A loop tryptophan, flanked by acidic side chains from the neighboring helices, marks this site on a winged helix-turn-helix domain-containing protein from Parabacteroides. The binder is a nanobody.

Target sequence: MTKGTIGLNAGTIRNLLLDGGCWSLEELKKATSLCEADLWSAIGWLARENMIQITSAKSQIAFCPGMNFSY

Starting nanobody: EVQLVESGGGLVQAGGSLRLSCAASGSISSILGMGWYRQAPGKQRVVVASIYKGSLTRYSNSVKGRFTISRDNAKNTVYLQMNSLKPEDTAVYYCWLYDVSNNKYWGQGTQVTVSS

Predicted complex (target, then binder):
Amino acid sequence: MTKGTIGLNAGTIRNLLLDGGCWSLEELKKATSLCEADLWSAIGWLARENMIQITSAKSQIAFCPGMNFSY
Amino acid sequence: EVQLVESGGGLVQAGGSLRLSCAASGSISSILGMGWYRQAPGKQRVVVASIYKGSLTRYSNSVKGRFTISRDNAKNTVYLQMNSLKPEDTAVYYCWLYDVSNNKYWGQGTQVTVSS
């Protein structure tokens, strides 16, 4: 896995977040067909940029548009 | 290049139904997702429904239980079945498509008007 691949995967997840809603990890896996390692590396990229917000409630993780997300 | 053609809009009375279609053509080798957004006069556009790999579907809260999105993969066509229509559903409905290279495509829109 390269930096370029991580960037492409981050762009894919960003596009899924354009609907303004929150996604579960399972939904991201299903929509992208990416393994968890590839998903988490891309999520880390987006989280570093504040493009994605990672929330946790009742042991369930959700991925939502973050503070710097632009539509 | 990808082209999207919407059809099925029209005028319908409240409580009625419409089915929208969106056919994708051109160089469509790898689709990430397809869906619909709508825009009413003087309002911002909102995503209505989307469909992704594995038949994963997502809906806005305003249409859940009334609208159903589906896809015919053989025809690269997405459908939006709209039941129990309300006047507030009146808008131009646009089909959209994302591919795996993060290119985005939109149609020209189809008008849906719901009278009381």

All structures and binding effects here are calculated, and only experiments could confirm them. Numbering is sequential along each chain, not by an antibody scheme. Each step mutates the reference, meaning the best design so far. Mutated residues are always the binder's, and their contact partners the target's.

## Step 1: All three CDRs

The mutations are Leu32→Val + Gly54→Ser + Tyr98→Ile + Lys104→Asp. Leu32 rests on target Thr12 and Leu16, Gly54 grazes Lys30, Tyr98 covers Asn15 and Leu18, and Lys104 lies near the like-charged Arg14.

The result is a predicted loss. Ser54 hydrogen-bonds to the Lys30 backbone, but Val32 hardly reaches the target, Ile98 keeps only Asn15, and Asp104 finds no stable partner. Binder Lys53 also slips off Ala31, so lost packing may outweigh the new bond.

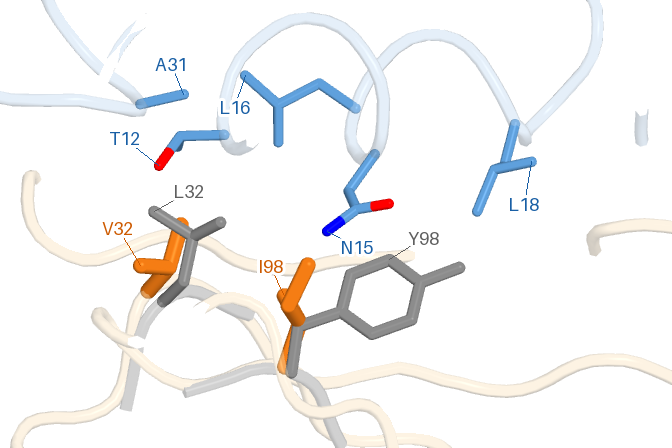
Leu32→Val and Tyr98→Ile near target Thr12, Asn15, Leu16 and Leu18, with old side chains gray, new ones orange and target residues blue. In every panel, a dashed line is a polar contact in that particular model; the discussion ignores those that don't recur across predictions.

## Step 2: CDR2 and CDR3

Next comes Ser50→Tyr + Tyr52→Met + Val100→Ala + Asn102→Ile. Tyr52 sits against target Leu16, Trp23 and Ala31, while Asn102 hydrogen-bonds to Thr12 and Asn15. Ser50 brushes Asp19, and Val100 skims Leu8 and Thr12.

This scores far below the reference, with no reliable pose. Isoleucine cannot make asparagine's side-chain hydrogen bonds, which may contribute.

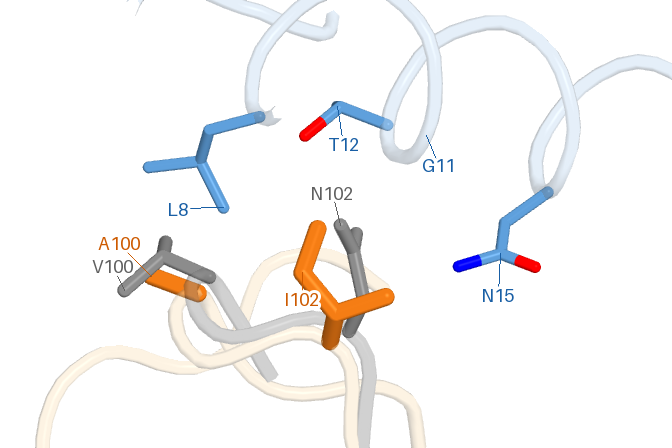
Asn102→Ile and Val100→Ala, overlaid on the reference pose near target Leu8, Thr12 and Asn15.

## Step 3: Two tyrosines and an arginine

In Tyr52→Phe + Arg58→Lys + Tyr98→Gln + Val100→Met, the newly tested position is CDR2's Arg58. It forms salt bridges with target Asp19 and Glu27, hydrogen-bonds to the Cys22 backbone and lies against Trp23.

The calculation strongly disfavors the set and cannot place the binder with confidence. Lysine keeps the charge but lacks the flat, branched guanidinium group that probably lets arginine reach these partners together.

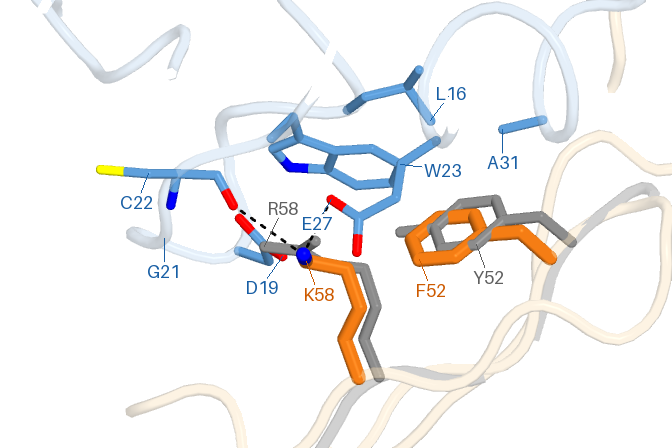
Arg58→Lys and Tyr52→Phe beside target Asp19, Trp23 and Glu27.

## Step 4: Position 53 alone

Lys53→Leu replaces a CDR2 residue that leans on target Ala31.

It is predicted to diminish binding. Leucine touches both Ala31 and Thr32, so the contacts do not explain the loss.

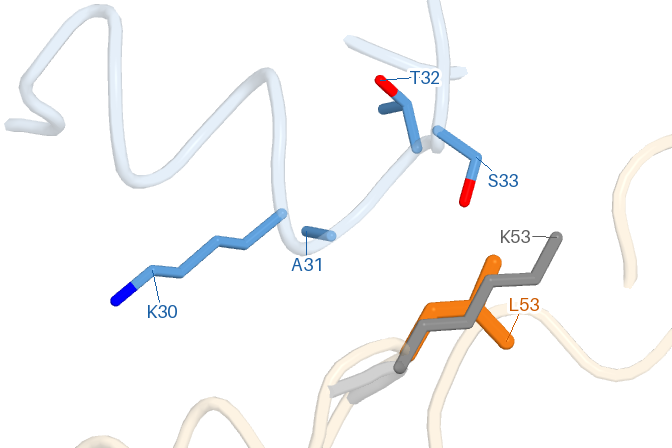
Lys53→Leu beside target Ala31 and Thr32.

## Step 5: Tyrosines in CDR2

This step makes Leu32→Gly + Leu56→Tyr + Arg58→Tyr + Lys104→Gln. Leu56 lies across target Trp23, Glu27 and Lys30, sharing the first two with Arg58.

A large predicted loss follows, and the pose is uncertain. Removing the salt bridges and the Leu32 side chain could both matter.

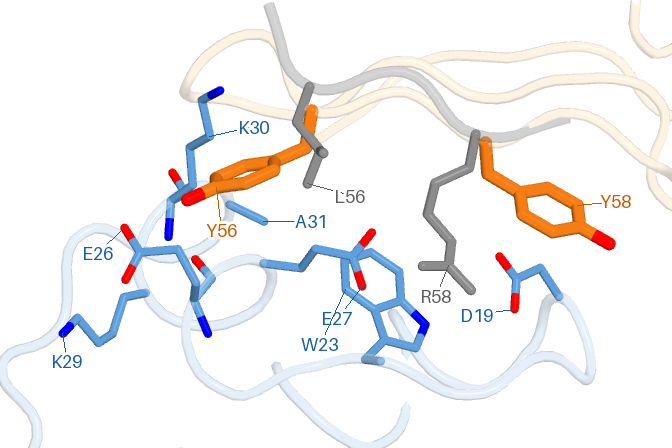
Leu56→Tyr and Arg58→Tyr, overlaid on the reference pose near target Asp19, Trp23 and Glu27.

## Step 6: Glutamates in CDR2

Tyr52→Glu + Lys53→Leu + Gly54→Glu + Leu56→Met rewrites the stretch facing target Leu16, Trp23, Glu27, Lys30 and Ala31.

Binding is predicted to diminish sharply, and no dependable complex emerges. A carboxylate probably suits Tyr52's nonpolar surroundings poorly.

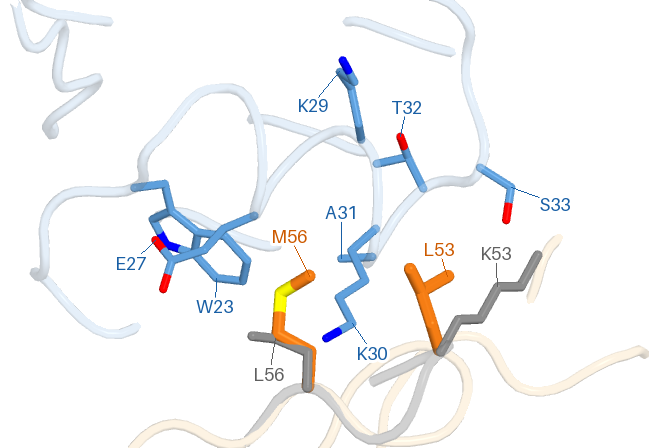
Lys53→Leu and Leu56→Met, overlaid on the reference pose near target Trp23, Lys30 and Ala31.

## Step 7: Beside the tryptophan

Tyr52→Phe + Arg58→Asn changes two residues that press against target Trp23.

The pair is heavily disfavored, leaving no trustworthy pose. Phenylalanine keeps the ring, so short, neutral Asn58 is the likelier cause, though the missing hydroxyl could also count.

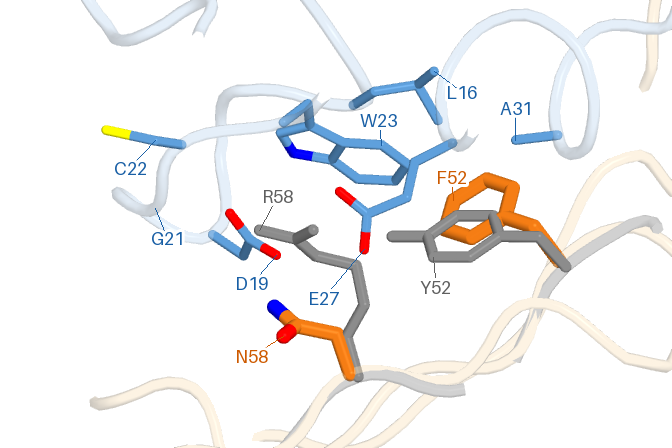
Arg58→Asn and Tyr52→Phe, overlaid on the reference pose near target Asp19, Trp23 and Glu27.

## Step 8: Position 54 alone

Gly54→Asn adds a side chain where CDR2 only grazes target Lys30.

This is a predicted gain and becomes the reference. Asn54 packs against Lys30 and hydrogen-bonds to its backbone and to Ser33, while binder Leu56 takes over from Lys53 in packing against Ala31. Serine in step 1 made no Ser33 bond, so asparagine's longer reach plausibly helps.

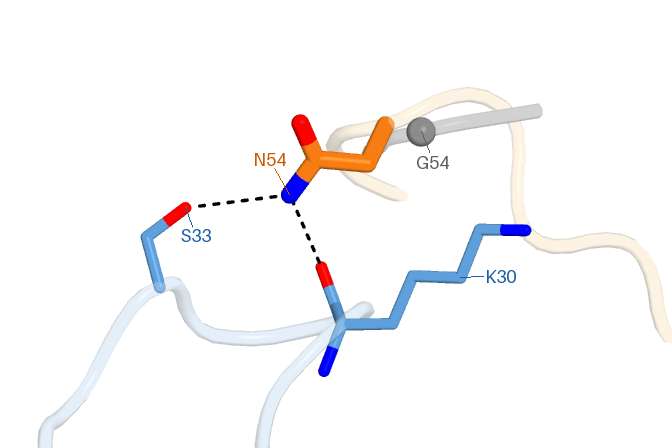
Gly54→Asn with target Lys30 and Ser33.

## Step 9: Larger side chains

The set is Leu32→His + Lys53→Phe + Arg58→Trp + Asn102→Gln. Leu32 now rests on target Thr12, Lys53 skims Lys30 through Ser33, and Asn102 bonds to Thr12 and the Leu8 backbone. Arg58 retains its network.

The variant scores far below the reference and cannot be placed reliably. Tryptophan offers a flat face but no charge for the acidic pair, one possible cause.

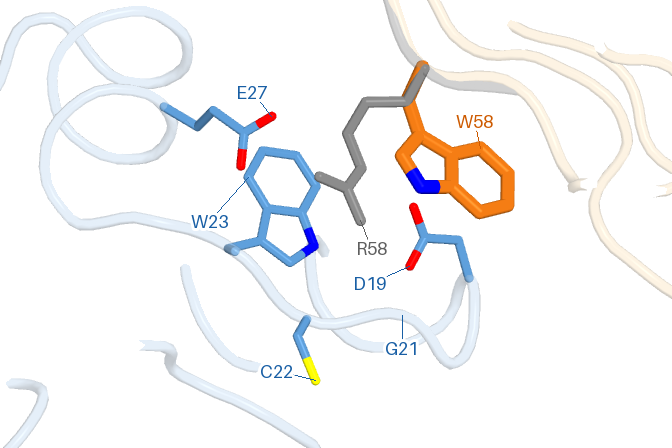
Arg58→Trp, overlaid on the reference pose near target Asp19, Trp23 and Glu27.

## Step 10: Positions 56 and 104

Leu56→His + Lys104→Ile replaces the leucine spanning target Trp23, Glu27, Lys30 and Ala31, and a lysine that now brushes Leu18.

The predicted loss is large. Yet His56 keeps the same partners, Ile104 lightly touches Asn15 and Leu18, and binder Asn102 gains a bond to the Thr12 backbone. These contacts offer no clear explanation.

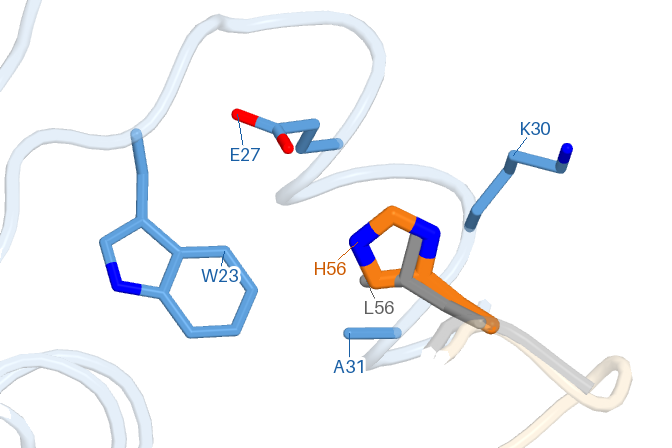
Leu56→His against target Trp23, Glu27, Lys30 and Ala31.

## Step 11: Aliphatic residues in CDR3

With Tyr98→Leu + Lys104→Ile, the outgoing tyrosine lies on target Asn15 and the lysine just reaches Leu18.

The calculation favors the pair, and both carry forward. Leu98 keeps the Asn15 contact, while Ile104 grazes Asn15 and Leu18. A compact nonpolar pair may fit this helix better, but Ile104 also appeared in step 10, and neither mutation is isolated.

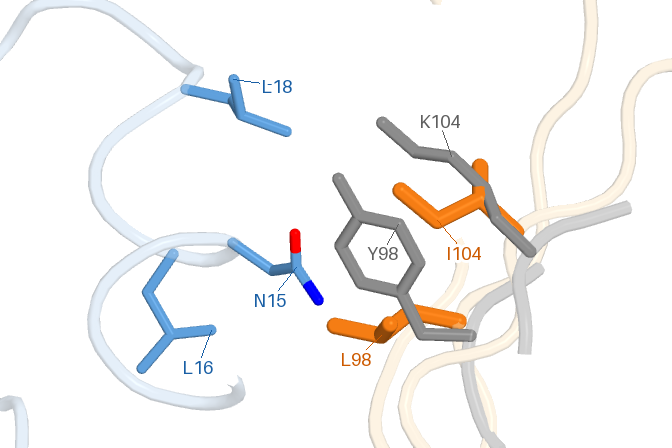
Tyr98→Leu and Lys104→Ile near target Asn15, Leu16 and Leu18.

## Step 12: Isoleucines in CDR2

Leu56→Ile + Arg58→Ile alters two residues that contact target Trp23 and Glu27.

Predicted binding falls steeply, without a credible pose. Isoleucine cannot form salt bridges, and its branching near the backbone may fit poorly.

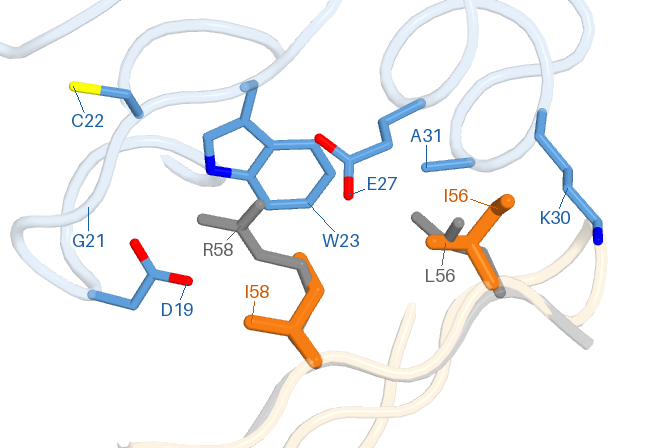
Arg58→Ile and Leu56→Ile, overlaid on the reference pose near target Asp19, Trp23 and Glu27.

## Step 13: Across two loops

Here the mutations are Tyr52→His + Ser55→Ala + Leu98→Thr + Asn102→Val. Tyr52 covers its nonpolar patch, Ser55 has no steady partner, and Leu98 meets target Asn15. Asn102 bonds to Thr12, Asn15 and the Leu8 backbone.

This is strongly disfavored, and the binding mode is unresolved. As in step 2, changing Tyr52 while making position 102 nonpolar may weaken both loops' hold.

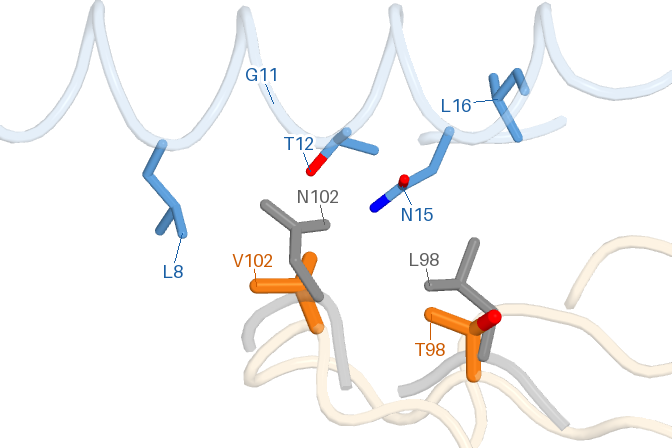
Asn102→Val and Leu98→Thr, overlaid on the reference pose near target Leu8, Thr12 and Asn15.

## Step 14: Relocating a charge

Arg58→Tyr + Leu98→Lys swaps out the residues contacting the target's acidic pair and Asn15, respectively.

It scores far below the reference, with no convincing pose. Net charge is unchanged, suggesting that the charge's location matters.

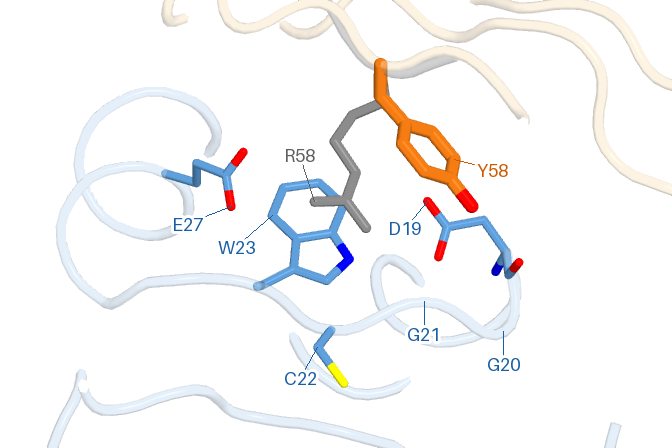
Arg58→Tyr, overlaid on the reference pose near target Asp19, Trp23 and Glu27.

## Step 15: Polar exchanges

Asn54→Ser + Arg58→His involves the hydrogen bonds to target Lys30 and Ser33, plus the network around Trp23.

The outcome is a large predicted loss with uncertain geometry. Histidine is shorter than arginine and mostly neutral, so it probably cannot bridge Asp19 and Glu27.

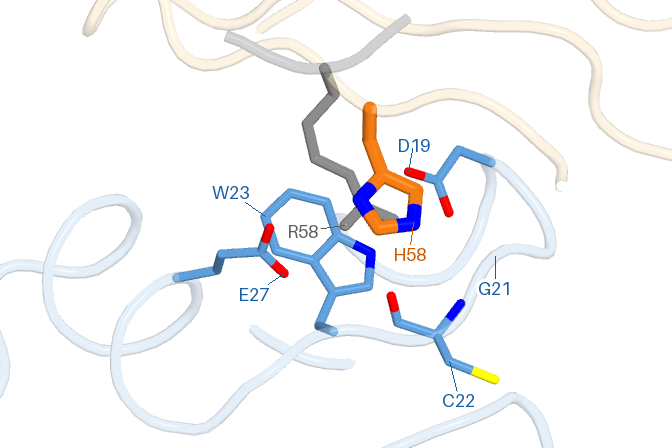
Arg58→His beside target Asp19, Trp23 and Glu27.

## Step 16: Nonpolar exchanges

This step combines Leu32→Met + Arg58→Phe + Val100→Ile + Ile104→Val. Beyond Arg58's network, Leu32 touches target Thr12, Val100 grazes Leu8, and Ile104 skims Asn15 and Leu18.

The calculation heavily disfavors it and settles on no reliable complex. The other swaps being conservative, losing arginine is the main suspect.

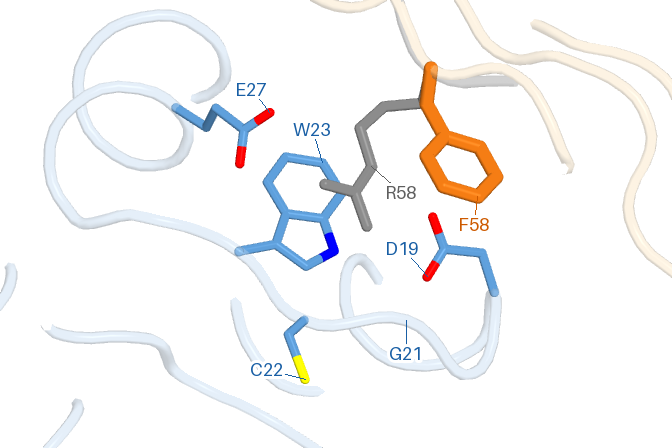
Arg58→Phe, overlaid on the reference pose near target Asp19, Trp23 and Glu27.

## Step 17: CDR1 and CDR2

The mutations are Ser29→Pro + Lys53→Leu + Ser55→Asp + Leu56→His. Neither serine has a steady partner, Lys53 skims target Lys30 through Ser33, and Leu56 spans Trp23, Glu27, Lys30 and Ala31.

Together they are predicted to boost binding, and all are kept. Leu53 packs against Ala31 and Thr32 and makes a backbone-to-backbone hydrogen bond with Ala31. Asp55 lightly touches Lys30, perhaps adding some charge attraction. His56 retains leucine's partners, and Pro29 makes no lasting contact. Since Leu53 lost alone and His56 lost in step 10, their value apparently depends on the surrounding sequence.

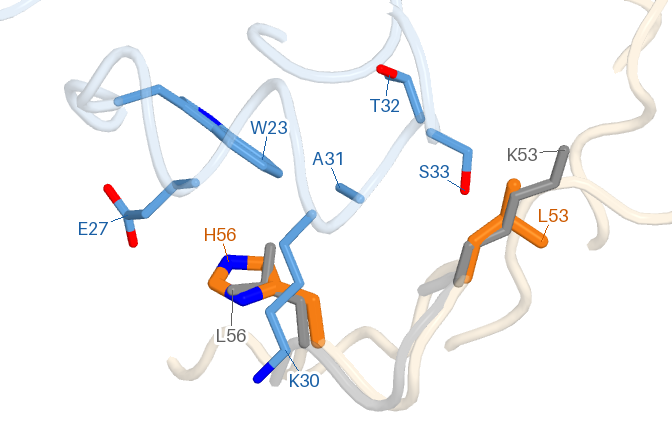
Leu56→His and Lys53→Leu near target Trp23, Glu27, Ala31 and Thr32.

## What the predictions favor

The best design comes from step 17. It scores far above the start and has a confidently modelled interface, carrying Ser29→Pro + Lys53→Leu + Gly54→Asn + Ser55→Asp + Leu56→His + Tyr98→Leu + Lys104→Ile.

Final nanobody: EVQLVESGGGLVQAGGSLRLSCAASGSIPSILGMGWYRQAPGKQRVVVASIYLNDHTRYSNSVKGRFTISRDNAKNTVYLQMNSLKPEDTAVYYCWLLDVSNNIYWGQGTQVTVSS

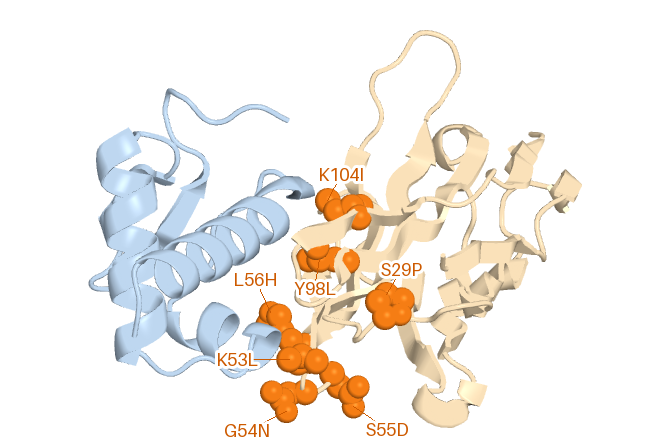
The final complex, with the target pale blue, the binder pale orange and side chains that differ from the start as orange spheres.

The predictions favor a CDR2 built around target Trp23. Binder Arg58 lies against that ring while bridging Asp19 and Glu27, and aromatic Tyr52 covers Leu16, Trp23 and Ala31. Framework Val47 adds packing against Asp19. Polar Asn54, the only mutation favored in isolation, bonds to target Lys30 and Ser33. In CDR3, Asn102 supplies hydrogen bonds to target Leu8 and Thr12, while nonpolar Leu98 rests on Asn15.

The calculations argue against replacing binder Arg58, Tyr52 or Asn102: every variant that does so loses a reliable pose, although each also carries other mutations. Leu53 and His56 are favored only within the final combination, so avoid assuming that they would help on their own.